# Nanobody variants against a Spirosoma DUF7674 protein

Our target is a DUF7674 domain-containing protein from Spirosoma.

Target sequence: MRTTIDQTNLRQLLAEQIPEAAATFKALPGGTSVFVTLHKLCEVTSVLAHQNRFRAVKHCLLAAEDLLLHAEPRISNAVCSVYVFQLSRLLDKRDARAEVIHYLLPKALRAEYRRQITSCLP

Starting nanobody, numbered sequentially along the chain: QVQLVESGGGLVQPGGSLRLSCVDSRSIIGNSDLNWYRQAPGKERELVAALTENRFRAYADSVKGRFTISRDNAKNTVYLQMRDLKPEDTAVYYCNLEPPVPSDLTPWGQGTQVTVSS

Predicted complex (target, then binder):
């Protein structure tokens, strides 16, 4: 039975799910806040995307999807408010990278991205 | 020793066609994500085309409809078919790949020069 994803196990889970950045997540101090951790996930995803390491980006997207679907509300809210916002900056471009990332988006992240872009200011 | 070798470049008139080839002596193209890049003088290297392991193809907006990425696993070769070439396509073209197992990045090859002049 899966342990609920909360602040105490978030860092280790990300290190396990994203082998290309495991050292980065393991280096975060114990007690690092949810929002700081999700900002780090944004940074990792952005760096890998700009390197066009799309297999590694897929690992980041699947990790974020897992958090959105299965983590405590504070974490899942941060996926929406922090992580998907950063993805919008990559996804809104008209380049080959954006096309690949659109293709790689898992279902719940895709739905949240679409919700955000259709919620534009009046 | 092991390196990517690009070929097929040359001088061509606007509207012309070229097919670039990229050969990898390690024979891992079939299981890798494949990318073509280009770099014009004074500019950063840009992603032109991508072919994922799952056969999804993506292209820079500037080349969409004119360029096609493909691979031939039997020959360990990836191709970039370029049609309707424009002066803006003038660059050195490079291929690169990301293998399915995390490893050191593949070194860049020498590239192949494409020159489109009117």

Every structure here is a computed model, and every binding outcome is a prediction rather than a measurement.

## Variant 1

We begin with p.Asp33Asn in CDR1 and p.Thr106Val in CDR3. This variant is predicted to bind more tightly than the starting design and becomes our reference.

Binder Asp33 forms a salt bridge with target Arg55, whereas neutral Asn only grazes target Phe54 and Arg55. Position 106 makes no lasting contact either way. Elsewhere, binder Glu98 settles against target Phe54, and binder Pro102 against target Glu20. Those gains may outweigh the lost bridge, but we cannot credit either change alone.

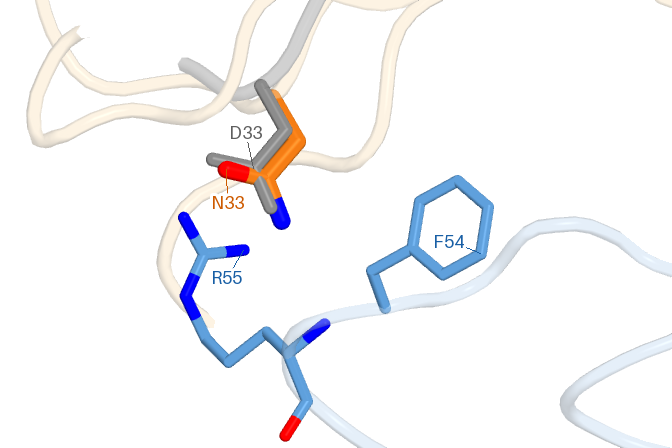
p.Asp33Asn beside target Phe54 and Arg55, with the old side chain gray, the new one orange and target residues blue. Throughout, dashed lines are the polar contacts of just the one model drawn; the discussion ignores those that don't recur across predictions.

## Variant 2

Next come p.Ile28Leu and p.Gly30Ser in CDR1, with p.Ser103Gly in CDR3. The prediction is tighter binding, so all three enter the reference.

Binder positions 28 and 30 stay clear of the target, and Gly103 just brushes target Arg53. Neighbouring binder Pro102 now reaches target Pro19. Perhaps glycine's flexibility helps the loop settle, though the contacts explain little.

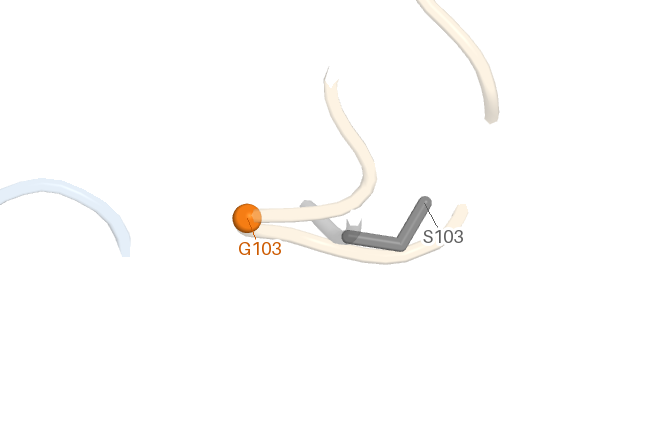
p.Ser103Gly, with no target residue near enough to draw.

## Variant 3

Now we try p.Phe56Trp and p.Tyr59Phe in CDR2. The variant is predicted to bind much more weakly, and we keep the reference.

Binder Phe56 lies against Glu99, Val100 and Tyr103 on a target helix. Trp retains only Tyr103, suggesting that its larger ring fits poorly. Binder position 59 keeps its backbone hydrogen bond to target Glu99.

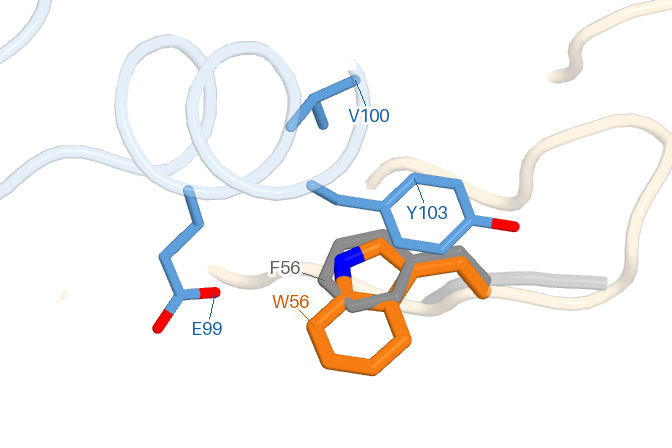
p.Phe56Trp with target Glu99, Val100 and Tyr103.

## Variant 4

Here p.Ala58Val in CDR2 joins p.Pro100Ala and p.Pro102Val in CDR3. Predicted binding is far weaker, and none is kept.

The model cannot place this variant reliably, so we reason from the old contacts. Binder Ala58 nestles against target Ala96 and Glu99, where a branched side chain may lack room. Binder Pro100 skims target Arg55, and Pro102 meets target Pro19 and Glu20. Replacing both prolines could also loosen CDR3.

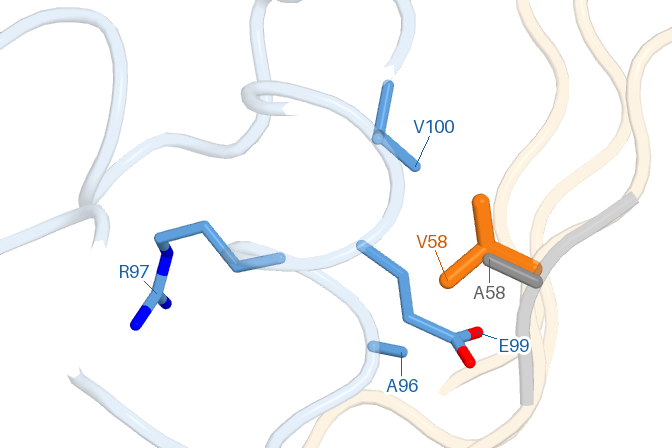
p.Ala58Val laid onto the reference pose, with target Ala96, Arg97, Glu99 and Val100.

## Variant 5

We stay in CDR2 for p.Asn54Tyr, p.Phe56Tyr and p.Tyr59Ile. Together they are predicted to bind far more weakly, leaving the reference in place.

Binder Asn54 hardly reaches the target, while Tyr54 rests against target Tyr103 and Leu104 and gains a backbone hydrogen bond to Tyr103. But binder Tyr56 no longer leans on target Glu99, and Ile59 loses the backbone bond to it. The new contacts apparently do not repay that loss.

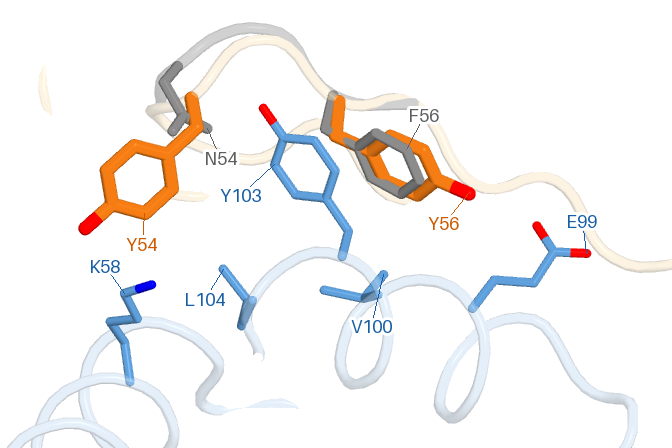
p.Phe56Tyr and p.Asn54Tyr with target Lys58, Glu99, Val100, Tyr103 and Leu104.

## Variant 6

This variant changes each CDR: p.Asn31Tyr, p.Tyr59Leu and p.Gly103Asp. Much weaker binding is predicted, so we set it aside.

No dependable pose emerges. In the reference, binder Asn31 and Tyr59 bond through their backbones to target Arg55 and Glu99, respectively, while binder Gly103 sits near target Arg53. New side chains might disturb those backbone positions, but we cannot tell which matters.

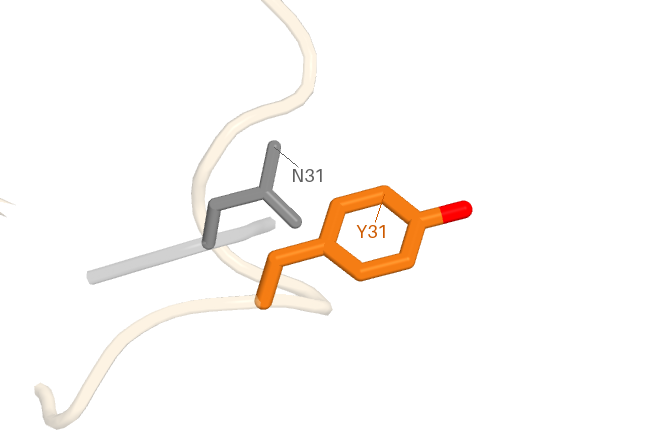
p.Asn31Tyr, with no target residue within drawing range.

## Variant 7

Consider p.Asn35Glu in CDR1, with p.Glu98Asp and p.Pro100Asp in CDR3. This acidic set is predicted to bind much more weakly and is dropped.

Binder Glu35 loses asparagine's hydrogen bond to the backbone of target Asn52. Binder Glu98 bonds to the backbone of target Phe54, Arg55 and Ala56; the shorter Asp misses Ala56 and no longer lies against Phe54 or Arg55. Binder Asp100 gains a salt bridge with target Arg55, but binder Phe56 leaves target Val100, and binder Pro102 loses its contacts. Fit seems to matter more than added charge.

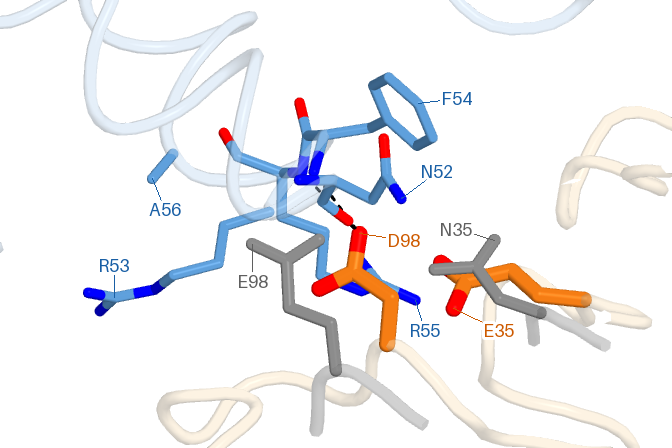
p.Glu98Asp and p.Asn35Glu with target Asn52, Arg53, Phe54, Arg55 and Ala56.

## Variant 8

We pair p.Phe56Glu in CDR2 with p.Gly103Leu in CDR3. Predicted binding weakens sharply, and the reference stands.

The variant's placement is uncertain. Glu at binder position 56 would put a negative charge beside target Glu99 and hydrophobic Val100, plausibly a poor substitute for a ring. Leu may also restrict the loop near target Arg53.

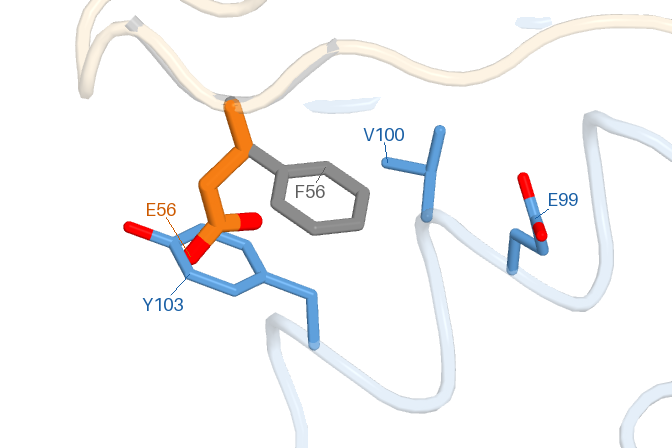
p.Phe56Glu laid onto the reference pose, with target Glu99, Val100 and Tyr103.

## Variant 9

Next, p.Asn33Arg in CDR1 accompanies p.Phe56Tyr and p.Tyr59Phe in CDR2. The variant is predicted to bind far more weakly and goes no further.

We have no trustworthy pose to inspect. Binder Arg33 might be repelled by nearby target Arg55, and binder Tyr56 adds a hydroxyl that the helix face may not accommodate. The effect of binder Phe59 cannot be separated from these.

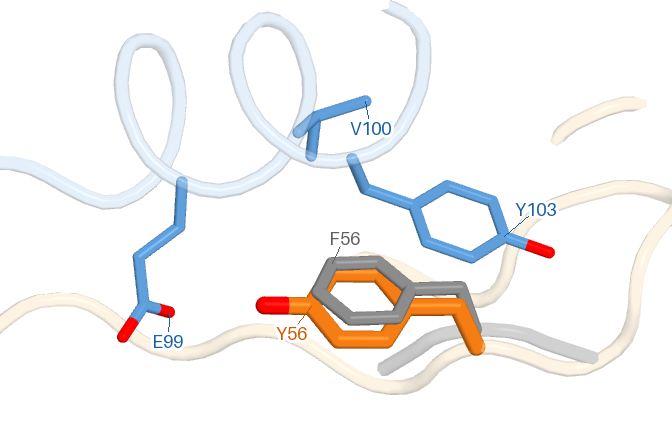
p.Phe56Tyr laid onto the reference pose, with target Glu99, Val100 and Tyr103.

## Variant 10

Now we make p.Phe56Leu alone. It is predicted to bind much more weakly, so Phe stays.

Leu still meets target Val100 and Tyr103 but loses Glu99, and binder Tyr59 loses its backbone bond to that same residue. Because this change is isolated, it tells us that hydrophobicity alone is insufficient. The phenyl ring's shape probably seats CDR2 against the helix.

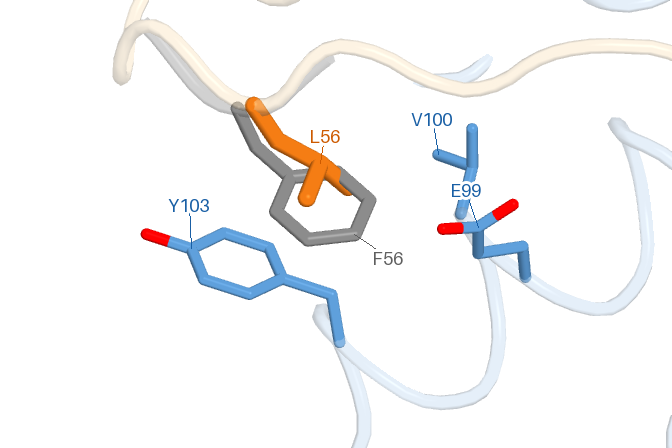
p.Phe56Leu with target Glu99, Val100 and Tyr103.

## Variant 11

With p.Asn31Ser in CDR1, predicted binding is about the same. We retain Asn.

Either residue bonds to target Arg55 through the binder's backbone, which probably explains why another small polar side chain serves.

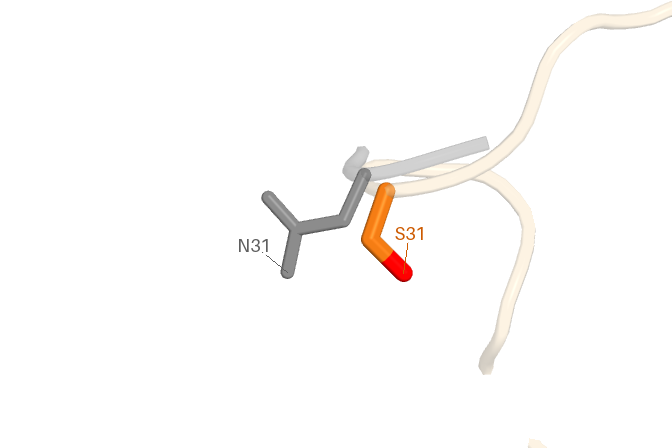
p.Asn31Ser, with no target residue close enough to show.

## Variant 12

We turn to p.Thr52Val in CDR2. This variant is predicted to bind more tightly and becomes the reference.

Binder Thr52 only grazes target Val100 and Tyr103. Val replaces its hydroxyl with a methyl and rests against Val100, a natural hydrophobic pairing. Next door, binder Glu53 moves its salt bridge from target Arg55 to Lys58 and gains a hydrogen bond to target Tyr103. Both the packing and this rearrangement may contribute.

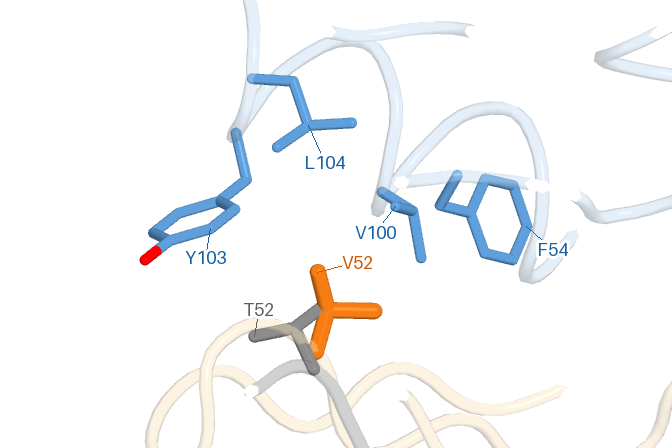
p.Thr52Val with target Phe54, Val100, Tyr103 and Leu104.

## Variant 13

Take p.Asn35Leu in CDR1, with p.Glu53Val and p.Arg55Trp in CDR2. The prediction is weaker binding, and we keep the reference.

Binder Leu35 trades the backbone bond with target Asn52 for contact with target Phe54. Binder Val53 and Trp55 both still lie against target Tyr103, but Val cannot make Glu's salt bridge or hydrogen bond. Binder Phe56, Ala58 and Pro102 also lose some packing. Extra hydrophobicity seems a poor exchange for these polar links.

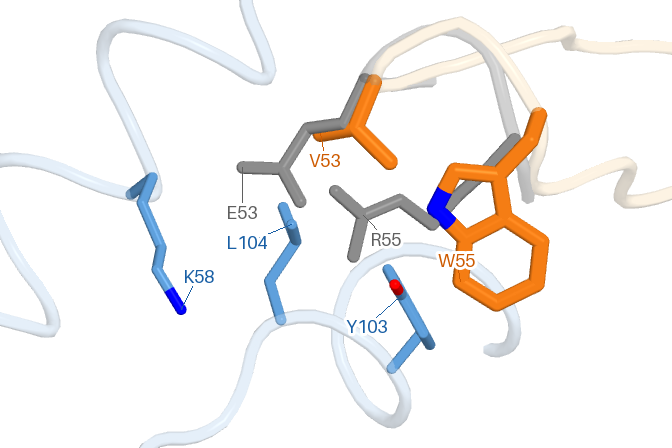
p.Glu53Val and p.Arg55Trp with target Lys58, Tyr103 and Leu104.

## Variant 14

Here we combine p.Glu53Tyr and p.Phe56Ile in CDR2. The pair is predicted to bind far more weakly and is discarded.

Binder Tyr53 lies against target Arg55, Lys58 and Leu104, but without the Lys58 salt bridge or Tyr103 hydrogen bond. Binder Ile56 keeps only target Tyr103, and binder Pro99 loses its backbone bond to target Arg55. Either change could account for the decline.

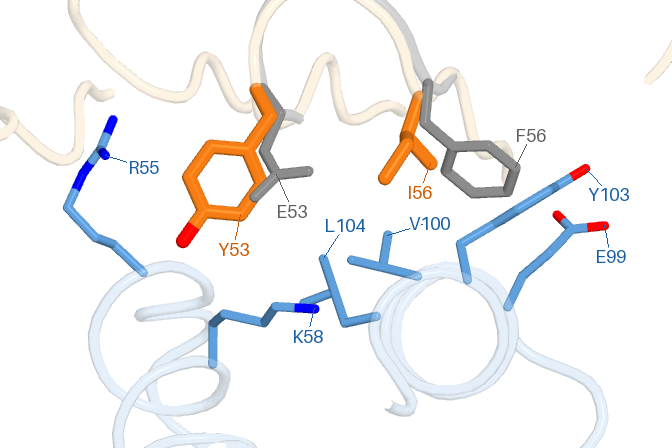
p.Glu53Tyr and p.Phe56Ile with target Arg55, Lys58, Glu99, Val100, Tyr103 and Leu104.

## Variant 15

On its own, p.Pro102Val in CDR3 leaves predicted binding essentially unchanged. Pro stays in the reference.

Val meets the target loop at Pro19 and Glu20 just as Pro does, so a compact nonpolar residue appears sufficient. This points toward the other changes in variant 4, although the reference has since changed.

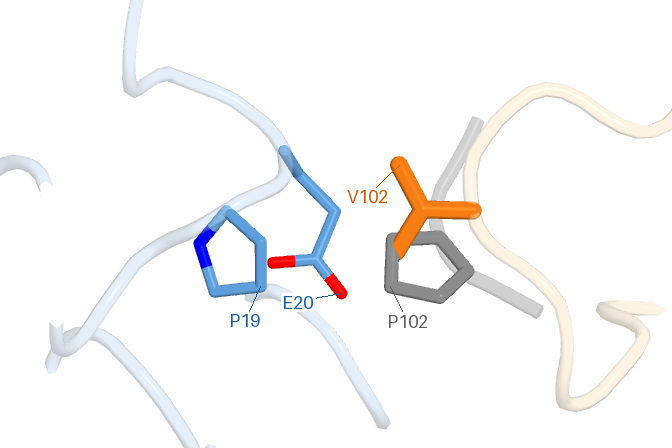
p.Pro102Val with target Pro19 and Glu20.

## Variant 16

We try p.Pro99Arg and p.Gly103Pro in CDR3. The variant is predicted to bind about as tightly as the reference, which we keep.

Binder Arg99 loses the backbone bond to target Arg55, and Pro103 has no lasting contact. Binder Pro102 leaves target Pro19 and Glu20, and binder Ala58 leaves target Glu99. In exchange, binder Leu105 meets target Arg53, and binder Asp104 forms a salt bridge with it, though close to like-charged target Glu20. Gains and losses seem to cancel.

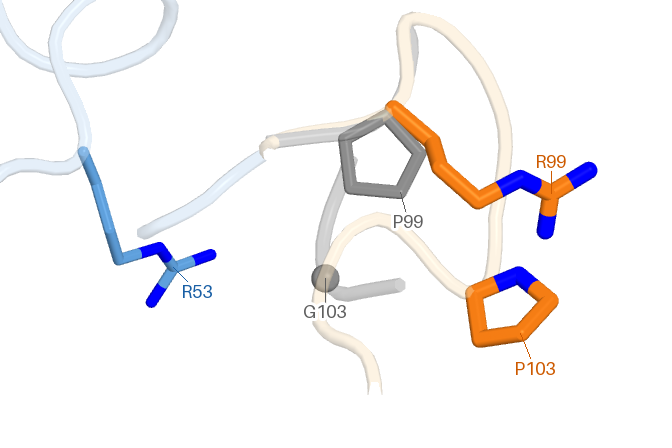
p.Pro99Arg and p.Gly103Pro with target Arg53.

## Variant 17

Now p.Ala58Lys in CDR2 comes with p.Pro99Ile in CDR3. Predicted binding is much weaker, and neither is adopted.

The model finds no convincing arrangement. Binder Lys58 might seem a partner for target Glu99, but the space beside target Ala96 may be too tight. Binder Ile99 could also disturb the backbone bond to target Arg55.

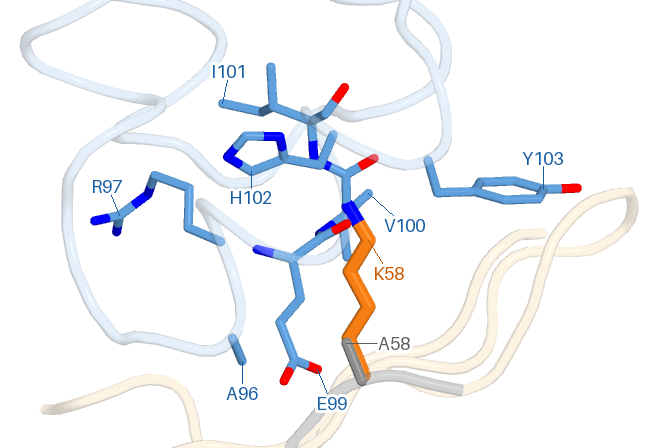
p.Ala58Lys laid onto the reference pose, with the target stretch around Ala96, Glu99 and Val100.

## Variant 18

This variant carries p.Ser32Gln in CDR1, with p.Glu98Leu and p.Pro99Glu in CDR3. It is predicted to bind far more weakly, so the reference remains.

The pose shifts. Binder Gln32 loses serine's faint contact with target Arg55. Binder Leu98 touches target Phe54 but cannot hydrogen-bond to the target backbone, and binder Glu99 takes over only the Arg55 bond. Binder Asn35 and Tyr37 release target Asn52. New contacts, from binder Asp61 to target Arg94 and binder Val52 to target Tyr103, apparently cannot replace this network.

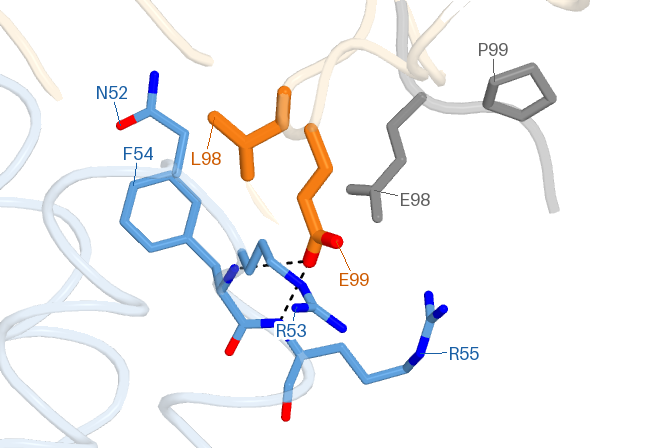
p.Glu98Leu and p.Pro99Glu with target Asn52, Arg53, Phe54 and Arg55, the reference binder laid onto the new pose.

## Variant 19

We make p.Ala50Gly and p.Phe56Ser in CDR2. Far weaker binding is predicted, and neither is retained.

No reliable pose is found. Binder Ala50 sits lightly by target Phe54 and Val100, and Phe56 covers the neighbouring helix face. Shrinking both probably leaves that hydrophobic surface uncovered.

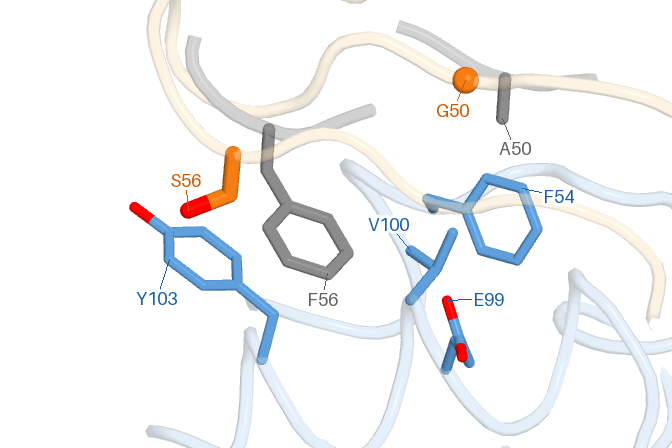
p.Phe56Ser and p.Ala50Gly with target Phe54, Glu99, Val100 and Tyr103.

## What this target wants from a binder

The best design overall is variant 12, carrying p.Ile28Leu, p.Gly30Ser, p.Asp33Asn, p.Thr52Val, p.Ser103Gly and p.Thr106Val. It has a confidently modelled interface and is predicted to bind much more tightly than the start.

Its sequence: QVQLVESGGGLVQPGGSLRLSCVDSRSLISNSNLNWYRQAPGKERELVAALVENRFRAYADSVKGRFTISRDNAKNTVYLQMRDLKPEDTAVYYCNLEPPVPGDLVPWGQGTQVTVSS

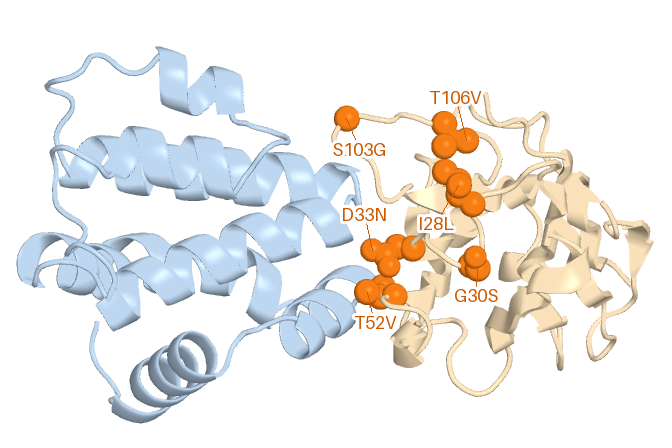
The final complex, with the target pale blue, the binder pale orange and side chains that differ from the start as orange spheres.

Along the target helix bearing Ala96, Glu99, Val100 and Tyr103, the predictions favor close-fitting nonpolar binder residues: Phe56, Val52 and probably a small Ala58. Single changes support the first two. Binder Tyr59's backbone and framework Lys64 hold target Glu99, while binder Glu53 links target Lys58 and Tyr103.

Around target Asn52 to Ala56, they favor precise hydrogen bonding, from binder Glu98, Asn35 and framework Tyr37, with framework Leu47 packing alongside. That evidence is less direct, since Glu98 and Asn35 change only in combinations and the framework goes untested. There is more freedom at binder position 31, which accepts Asn or Ser, and 102, which accepts Pro or Val.

The predictions argue against replacing binder Phe56, enlarging Ala58, shortening or neutralizing Glu98, and giving up the polar links of Asn35 and Glu53 for extra packing or charge.